Scientist: The target is a helix-turn-helix domain-containing protein from Pseudomonadaceae: METTKSDSDLCREALEKVLELCKGSQSELARRIGGTVKQPHVWKWLRAGRVPVERVHAVSRAVDGAVLPHELRPDLPELFPAPDVVSAAAGKLVASGGSAVAKAA

The starting antibody Fv is: VH: QVQLVQSGAEVKKPGASVKVSCKGSGYTFTSAVVHWVRQAPGQRLEWIGEINPKTLKTKYNQKFKGRVTLTVDISASTAYMELSSLRSEDTAVYYCARSPLTVEDDDEWIWGQGTLVTVSS VL: DVVMTQSPLSLPVTPGEPASISCRSSQSLLYSPGYNDLNWYLQKPGQSPQLLIYGGSKRASGVPDRFSGSGSGTDFTLKISRVEAEDVGVYYCMQDYNPPLTFGQGTKVEIK

Predicted complex (target, then binder):
Amino acid sequence: METTKSDSDLCREALEKVLELCKGSQSELARRIGGTVKQPHVWKWLRAGRVPVERVHAVSRAVDGAVLPHELRPDLPELFPAPDVVSAAAGKLVASGGSAVAKAA
Amino acid sequence: QVQLVQSGAEVKKPGASVKVSCKGSGYTFTSAVVHWVRQAPGQRLEWIGEINPKTLKTKYNQKFKGRVTLTVDISASTAYMELSSLRSEDTAVYYCARSPLTVEDDDEWIWGQGTLVTVSS
Amino acid sequence: DVVMTQSPLSLPVTPGEPASISCRSSQSLLYSPGYNDLNWYLQKPGQSPQLLIYGGSKRASGVPDRFSGSGSGTDFTLKISRVEAEDVGVYYCMQDYNPPLTFGQGTKVEIK
């Protein structure tokens, strides 16, 4: 008996984590993303339980990489592949706390 | 195939409540938002609110604040709208509709057949 | 609330001729490049609303290609290139950008 979270559950949890990093404020997330993104956009993303493909990188940047693109859309690994943390770092380390990647020492 | 079937017409007196049901079939009930919309005679369609059957989160038109409650019974694939403190102005055909969760779903709004609610003294 | 304003409110047509319905919103409905949160519905006599156009310009499944939607931001148009008898009814624009979701007044299309 195995239980695994579906990709849709993971997408929702990642977006909820982003919102938590914005202190639960949809307007704050929209402000950080900027451009044409307004609170109604964020409301629709939360309703769907996932970030639209075209907004994934902007959302990740809005929380300084604390939630990475492949974490936001694990259902789309060809568009948002997971980074090679140690070996792809040919010069970077994953920083804890809020940075996605740092150069390897 | 995708179908929303609503409960039958109701006649109510002012001050009463009404509860309209909306049974979905032909799709996964938790994969779409259920909306409620009404149309008074000769007037435009008016959105009442929505409920997400997966998260149970609701959003209401402030015009109905405190008088409307949206619920779901997932095991029965049925949504409910209850409107309290009825007035004659609430006489309308009440529709349920389901919508896609996002533009990426590329799915369509589907509407129920409507339920006439008549409020008369 | 986003106010949706349609014109004309009544549109008598001759079968085979084109028809055009305008819809204006009190604020921009642009959601993403090429996608506006603007929908067109037809309510045929005695029926519930039927989706024709979503996203401002995308035809819903099964909708004939004589129906087209255009416009962006605050100004939108539904066109019927050749009206058929089955096209009679009331046409509504609806925005799903900002709650509450709101509809235009309706445009009654009927055969003259």
């Amino acid at each position: 008996m195995e239980t695994t979270k579906s990709d849709s559950d993971l997408c929702r949890e990642a977006l909820e984590k982003v919102l938590e990093l914005c202190k639960g404020s949809q307007s704050e997330l929209a402000r950080r993303i900027g451009g044409t993104v307004k609170q109604p956009h964020v409301w629709k993303w939360l309703r769907a339980g996932r970030v639209p493909v075209e907004r994934v990188h902007a959302v990740s940047r809005a929380v300084d990489g604390a939630v990475l693109p492949h974490e936001l859309r694990p259902d789309l690994p060809e568009l948002f592949p997971a980074p090679d943390v140690v070996s792809a770092a040919a010069g970077k380390l994953v920083a804890s706390g809020g940075s996605a990647v740092a150069k390897a020492a | 195939q995708v179908q929303l079937v609503q409960s039958g017409a109701e006649v109510k007196k002012p001050g009463a409540s009404v509860k309209v049901s909306c049974k979905g079939s032909g799709y996964t009930f938790t994969s779409a938002v259920v909306h409620w919309v009404r149309q008074a005679p000769g007037q435009r369609l008016e959105w009442i609110g929505e409920i997400n059957p997966k998260t149970l989160k609701t959003k209401y038109n402030q015009k109905f604040k405190g008088r409307v409650t949206l619920t779901v019974d997932i095991s029965a694939s049925t949504a409910y709208m209850e409107l309290s403190s009825l007035r004659s102005e609430d006489t309308a055909v009440y529709y349920c509709a389901r919508s896609p969760l996002t533009v990426e779903d590329d799915d369509e709004w589907i509407w129920g057949q409507g339920t006439l609610v008549t409020v008369s003294s | 609330d986003v106010v949706m304003t349609q014109s004309p409110l009544s549109l008598p047509v001759t079968p085979g001729e084109p028809a055009s319905i305008s819809c204006r919103s009190s604020q921009s409905l642009l959601y993403s490049p090429g996608y506006n949160d603007l929908n067109w519905y037809l309510q045929k006599p005695g029926q519930s609303p039927q989706l024709l156009i979503y996203g401002g310009s995308k035809r819903a499944s099964g909708v004939p290609d004589r129906f087209s939607g255009s416009g962006s931001g605050t100004d939108f148009t539904l066109k019927i290139s050749r009206v058929e008898a089955e096209d009679v009814g009331v046409y509504y624009c609806m925005q799903d950008y900002n709650p509450p979701l709101t509809f235009g007044q309706g445009t009654k299309v009927e055969i003259k």

All structures and outcomes here come from computation, not from laboratory measurement.

With each chain numbered sequentially, the first trial is light Tyr31Arg in CDR-L1. How does it fare?

Colleague: It ranks lower than the start, which is our template, meaning the best design so far. Light Tyr31 rests against target His41 and Lys44, with a backbone hydrogen bond to His41 and a hydrogen bond to Trp45. The variant cannot be placed reliably, but arginine removes the ring and would probably bring positive charge near that lysine.

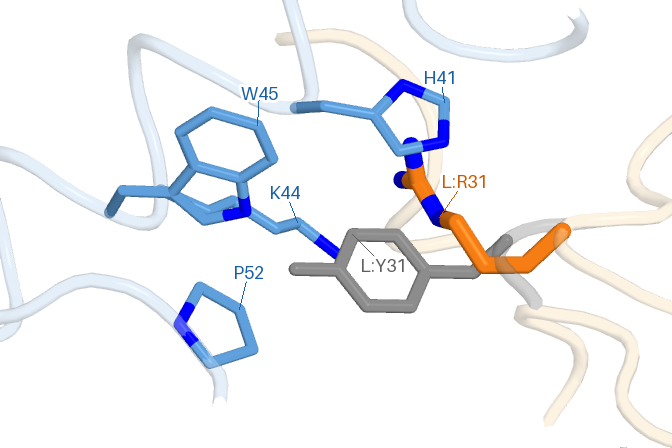
Light Tyr31Arg is overlaid on the template pose, with the old side chain gray, the new one orange, and target His41, Lys44, Trp45 and Pro52 blue. Dashes in these pictures mark polar contacts in a single prediction; the text follows the consensus of the predictions, so the two can differ.

Scientist: What about heavy Glu104Asp in CDR-H3?

Colleague: The modelled interaction gets weaker. Heavy Glu104 forms a salt bridge with target Arg50, although it also lies near the like-charged target Glu54. Aspartate keeps the charge but is a carbon shorter, so it may reach the arginine less well. Its actual position is uncertain.

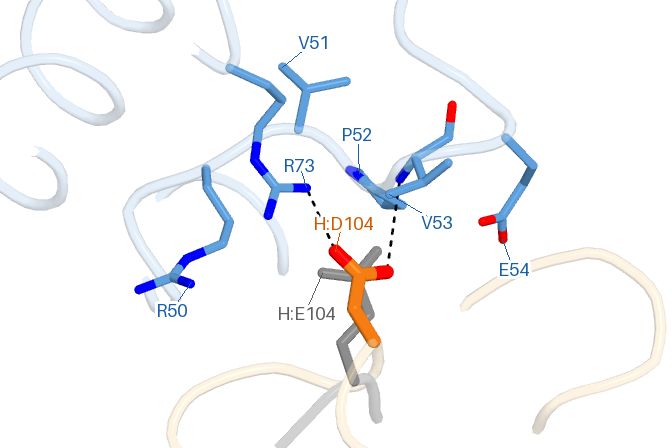
Heavy Glu104Asp is shown with target Arg50, Pro52, Glu54 and Arg73.

Scientist: And heavy Leu101Met in CDR-H3 together with light Pro99Leu in CDR-L3?

Colleague: The pair underperforms in silico. In the template, heavy Leu101 contacts target Ala48 and light Pro99 lies against target Trp43. Both replacements stay hydrophobic but add flexibility, which might loosen these fits. No dependable structure emerges, and neither change can be blamed alone.

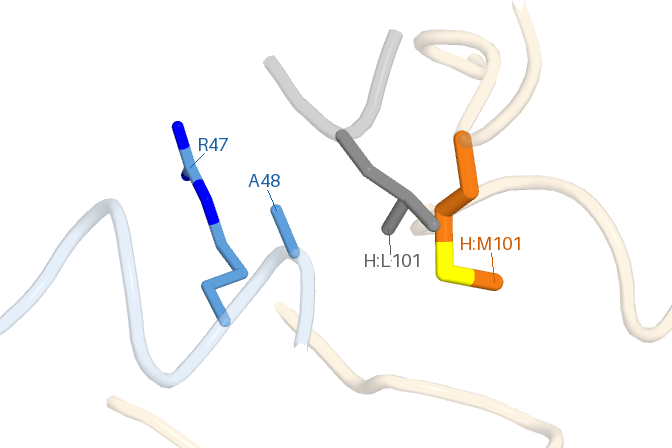
Heavy Leu101Met is overlaid on the template pose near target Arg47 and Ala48.

Scientist: What does heavy Leu101Val do by itself?

Colleague: It is predicted to bind more weakly. Valine is shorter than leucine and branches closer to the backbone, so it may fall short of target Ala48, though the model does not settle where it sits.

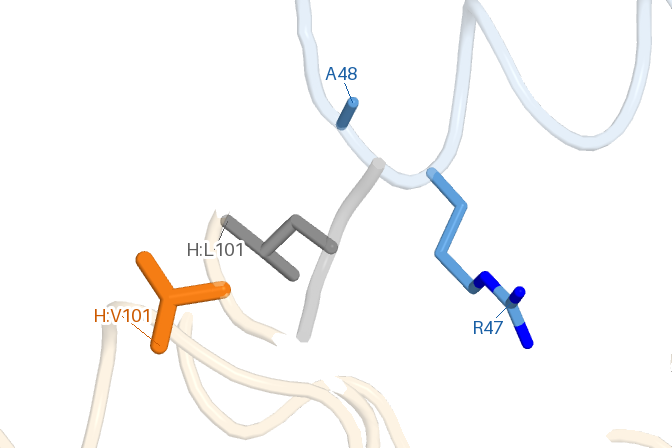
Heavy Leu101Val appears on the template pose with target Arg47 and Ala48.

Scientist: How does light Tyr97His in CDR-L3 compare?

Colleague: It is inferior by the score. Light Tyr97 leans on target Pro40 and His41. Histidine offers a smaller, more polar ring, which plausibly covers that patch less well, but its contacts remain unresolved.

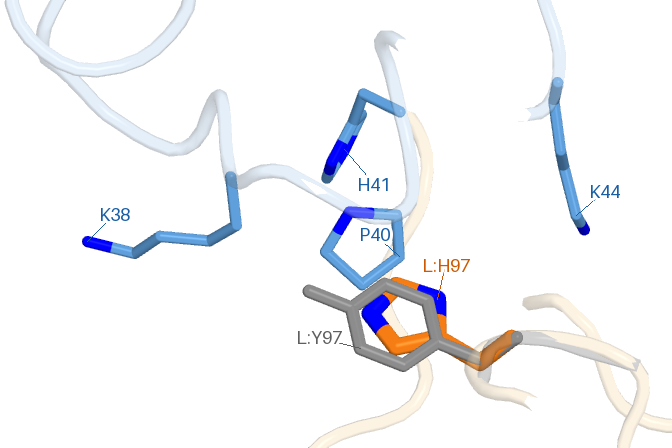
Light Tyr97His is drawn on the template pose with target Lys38, Pro40, His41 and Lys44.

Scientist: The next trial combines heavy Glu104Met and light Tyr31Trp. What happens?

Colleague: That variant ranks lower. Methionine cannot reproduce the salt bridge to target Arg50, and tryptophan may be too bulky for the tyrosine's place among target His41, Lys44 and Trp45. With no trustworthy geometry for the pair, either or both could be responsible.

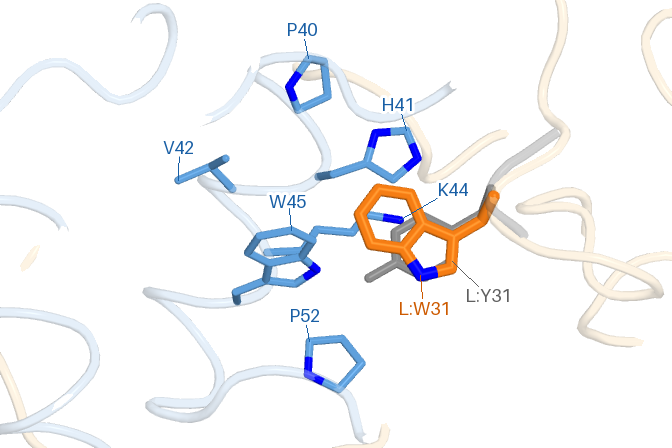
Light Tyr31Trp is overlaid on the template pose near target Pro40, His41, Lys44 and Trp45.

Scientist: What about heavy Glu50Leu in CDR-H2 with light Tyr31His?

Colleague: Predicted binding weakens. Heavy Glu50 makes a salt bridge with target Arg47, which leucine cannot do, while histidine may not reach target Trp45 as tyrosine does. The new arrangement is uncertain, and this trial does not separate the two effects.

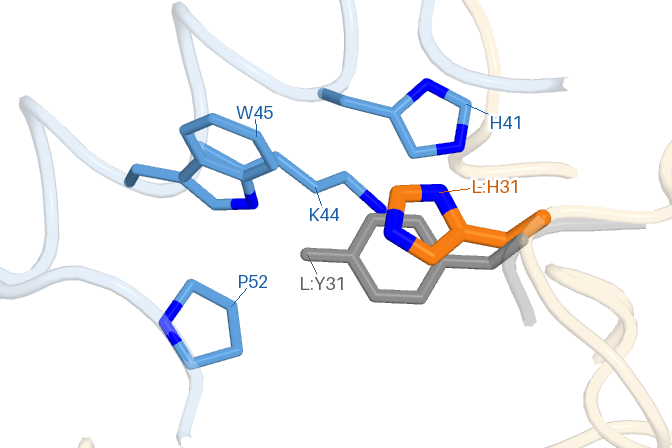
Light Tyr31His appears on the template pose with target His41, Lys44, Trp45 and Pro52.

Scientist: And light Ser32Tyr in CDR-L1?

Colleague: It underperforms the template in silico. Light Ser32 has no consistent contact with the target, and the variant gives no clear binding arrangement, so the contacts do not explain this result.

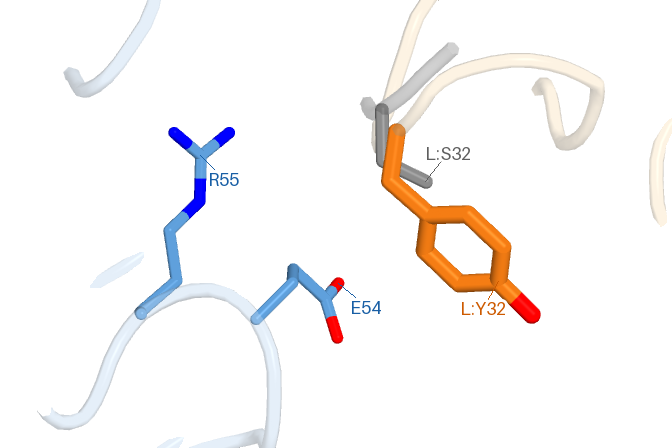
Light Ser32Tyr is drawn on the template pose with target Glu54 and Arg55.

Scientist: How does heavy Val33Trp in CDR-H1 fare?

Colleague: By the score, it is inferior. Heavy Val33 sits against target Arg47, the same arginine that pairs with heavy Glu50. A large indole might crowd that arrangement, although the prediction is too uncertain to show a clash.

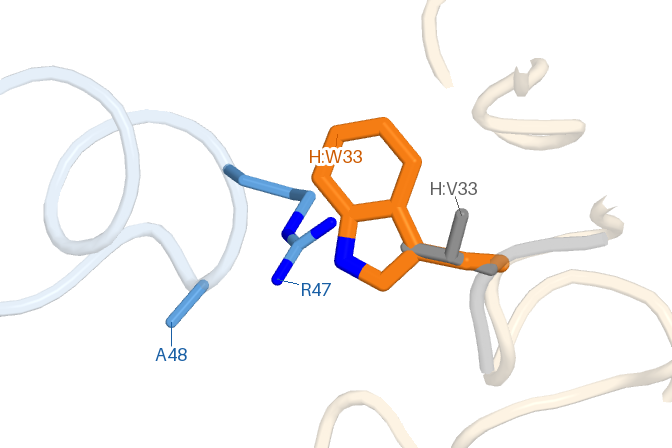
Heavy Val33Trp is overlaid on the template pose near target Arg47 and Ala48.

Scientist: What if heavy Glu104Asp comes with heavy Asp105Glu?

Colleague: The modelled interaction weakens. Both of these CDR-H3 acids form salt bridges with target Arg50 in the template. The variant has no reliable placement, but since the swap preserves net charge, the reach of each carboxylate probably matters.

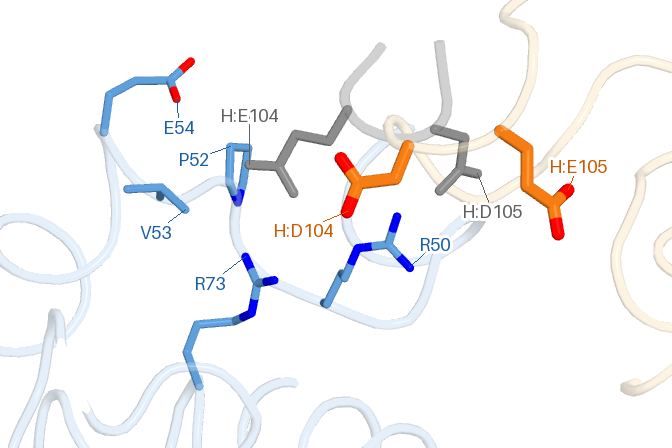
Heavy Glu104Asp and Asp105Glu appear on the template pose with target Arg50, Glu54 and Arg73.

Scientist: And heavy Asn52Asp in CDR-H2 with heavy Leu101Tyr?

Colleague: Together they rank lower. Heavy Asn52 only grazes target Arg47, while heavy Leu101 meets target Ala48. An acid might suit the arginine and a tyrosine might crowd the alanine, but the new contacts are unknown and neither replacement is tested alone.

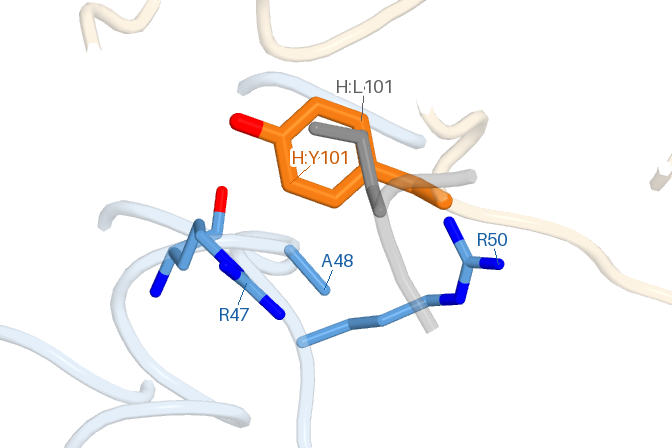
Heavy Leu101Tyr is drawn on the template pose with target Arg47, Ala48 and Arg50.

Scientist: What does light Tyr97Phe do?

Colleague: It ranks far higher and becomes the template. Phenylalanine keeps the tyrosine's contacts with target Pro40 and His41. Elsewhere, light Tyr31 now nestles against target Trp45, and light Asp96, already paired with target Lys44, gains a salt bridge to target Arg47.

Only a hydroxyl is removed. Taken with the histidine result, this suggests that the patch prefers a nonpolar aromatic ring, which may let the neighbouring loops settle more favorably.

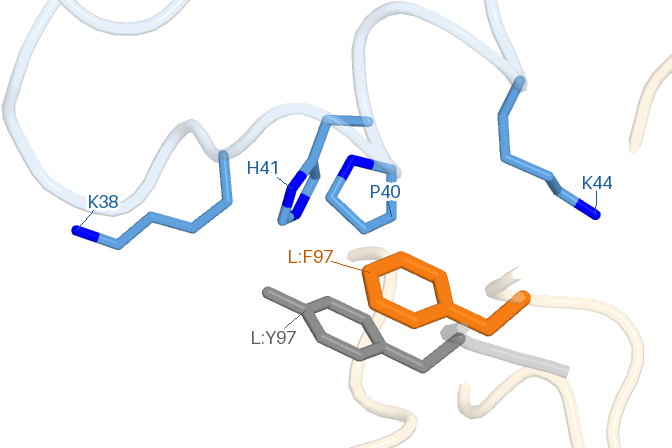
Light Tyr97Phe is shown with target Lys38, Pro40, His41 and Lys44.

Scientist: From that template, how does light Phe97Thr fare?

Colleague: It is predicted to bind far more weakly. Threonine is small and polar, and probably cannot cover target Pro40 and His41 as the phenyl ring does. The model finds no convincing fit for this variant.

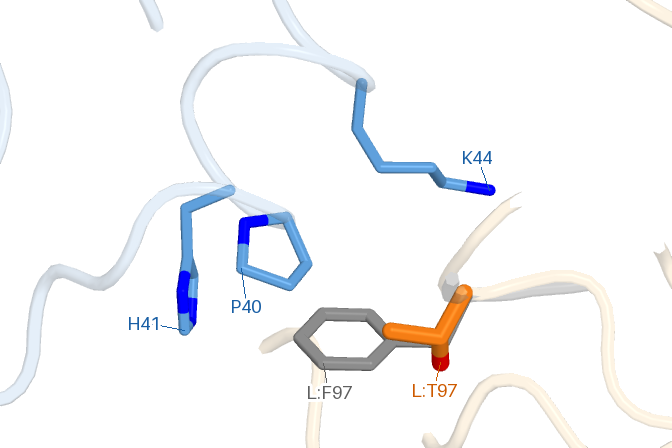
Light Phe97Thr is overlaid on the template pose near target Pro40, His41 and Lys44.

Scientist: What about light Phe97Asp with light Pro99Trp?

Colleague: The pair underperforms by a wide margin in silico. Aspartate substitutes a charge for the ring against target Pro40 and His41, and tryptophan adds bulk where proline meets target Trp43. Either could disrupt the fit of CDR-L3, but the resulting complex is poorly defined.

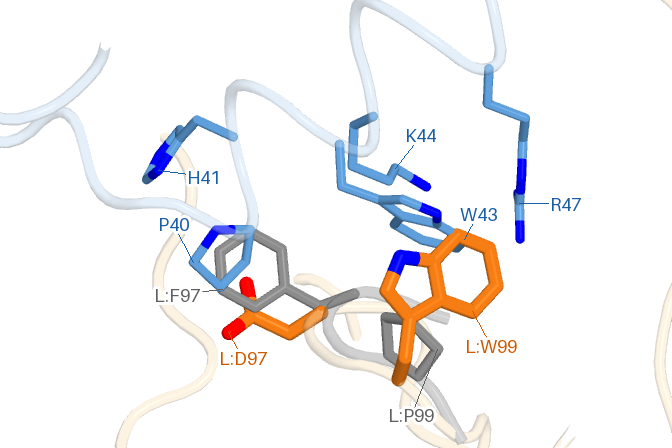
Light Phe97Asp and Pro99Trp appear on the template pose with target Pro40, His41 and Trp43.

Scientist: And light Asp37Gly in CDR-L1?

Colleague: The modelled interaction gets much weaker. Light Asp37 forms a salt bridge with target Lys44. Glycine removes the acid and may also loosen the loop. The variant's contacts cannot be assigned, but the result suggests that light Asp96 alone is not enough of a partner for that lysine.

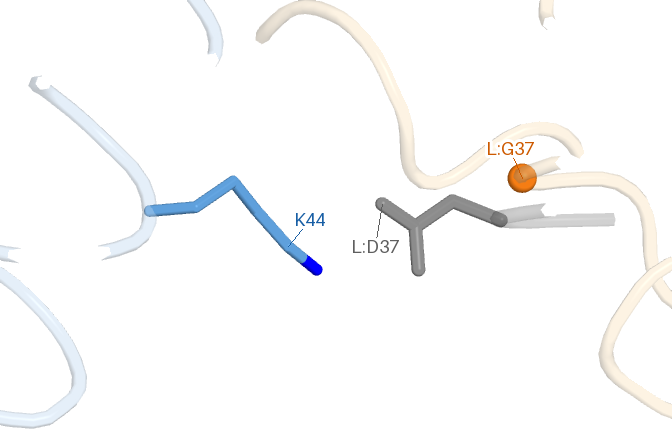
Light Asp37Gly is drawn on the template pose with target Lys44.

Scientist: How do heavy Asn52Gln and heavy Thr102Ser do together?

Colleague: They are superior by the score, and both join light Phe97 in the template. Heavy Asn52 only brushes target Arg12 and Arg47, whereas the longer glutamine lies against Arg47. In CDR-H3, serine keeps threonine's contact with target Ala48 despite losing a methyl group. Heavy Lys57 also comes near the like-charged target Arg12, which is presumably a cost.

The fuller contact with target Arg47 is a plausible reason for the gain, but neither replacement is isolated, so the credit stays with the pair.

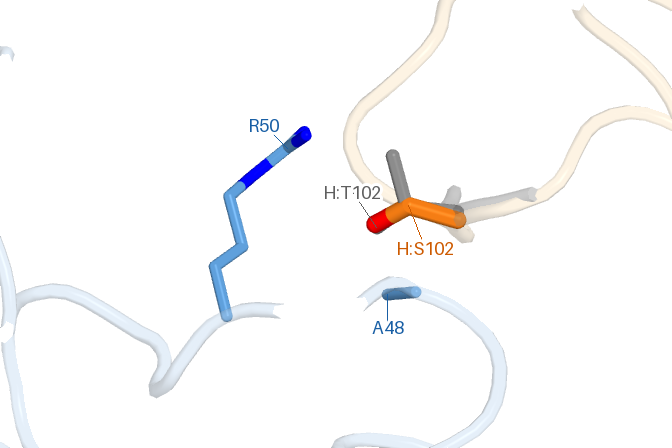
Heavy Thr102Ser is shown with target Ala48 and Arg50.

Scientist: What happens with heavy Leu101Asp and light Leu101Tyr?

Colleague: That variant ranks far lower. In this template, heavy Leu101 makes only glancing contact with target Arg47 and Ala48, as does light Leu101, in CDR-L3, with target Trp43 and Arg47. Such faint contacts hardly explain the drop, and the new ones are unresolved. Added charge or bulk might disturb the loops themselves.

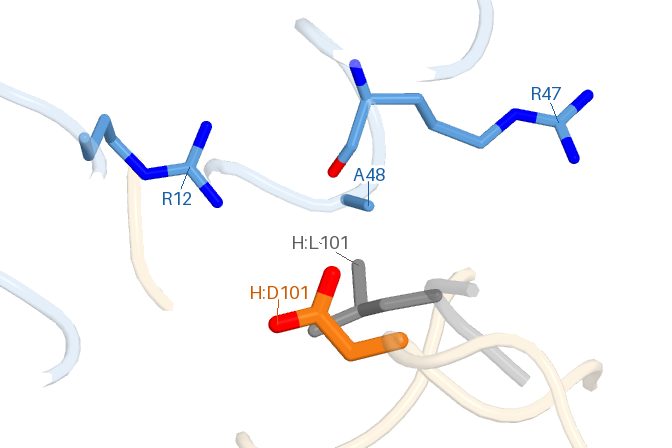
Heavy Leu101Asp is overlaid on the template pose near target Arg12, Arg47 and Ala48.

Scientist: And heavy Ser99Tyr in CDR-H3?

Colleague: Much weaker binding is predicted. Heavy Ser99 just skims target Arg47, which is already flanked by other antibody side chains. There may be no room for a tyrosine, though no dependable structure confirms that.

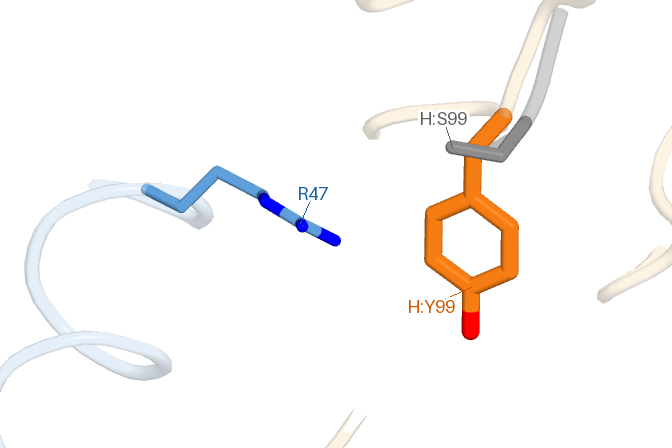
Heavy Ser99Tyr appears on the template pose with target Arg47.

Scientist: Which design ranks highest overall?

Colleague: The one carrying light Tyr97Phe, heavy Asn52Gln and heavy Thr102Ser. It ranks far higher than the start, and its interface is predicted with moderate confidence. Its sequence is: VH: QVQLVQSGAEVKKPGASVKVSCKGSGYTFTSAVVHWVRQAPGQRLEWIGEIQPKTLKTKYNQKFKGRVTLTVDISASTAYMELSSLRSEDTAVYYCARSPLSVEDDDEWIWGQGTLVTVSS VL: DVVMTQSPLSLPVTPGEPASISCRSSQSLLYSPGYNDLNWYLQKPGQSPQLLIYGGSKRASGVPDRFSGSGSGTDFTLKISRVEAEDVGVYYCMQDFNPPLTFGQGTKVEIK

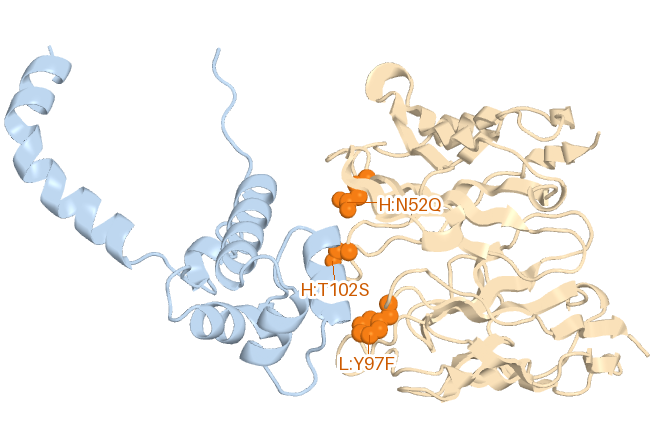
The whole final complex is shown with the target pale blue, the binder pale orange, and side chains that differ from the start as orange spheres.

Scientist: So what does this target want from a binder?

Colleague: The predictions favor well-placed acids facing its basic residues: light Asp37 and Asp96 at target Lys44, heavy Glu50 and light Asp96 at target Arg47, and heavy Glu104 and Asp105 at target Arg50. In the final model, heavy Lys54 and Lys57 also pair with target Asp9 and Glu16 respectively, though no trial varies them.

They also favor rings against the target's helical stretch from Pro40 to Trp45. Light position 97 does best with phenylalanine against target Pro40 and His41, light 31 with tyrosine by target His41, Lys44 and Trp45, and light 99 keeps its proline against target Trp43. Around target Arg47 and Ala48, the preference is for compact heavy Val33 and Ser99, with heavy Gln52 and Ser102 supported as a pair.

The predictions argue against removing or shortening the salt-bridging acids, putting a small or polar residue at light 97 or arginine at light 31, trimming heavy Leu101 to valine, and introducing large aromatics at heavy 33, heavy 99 or light 32.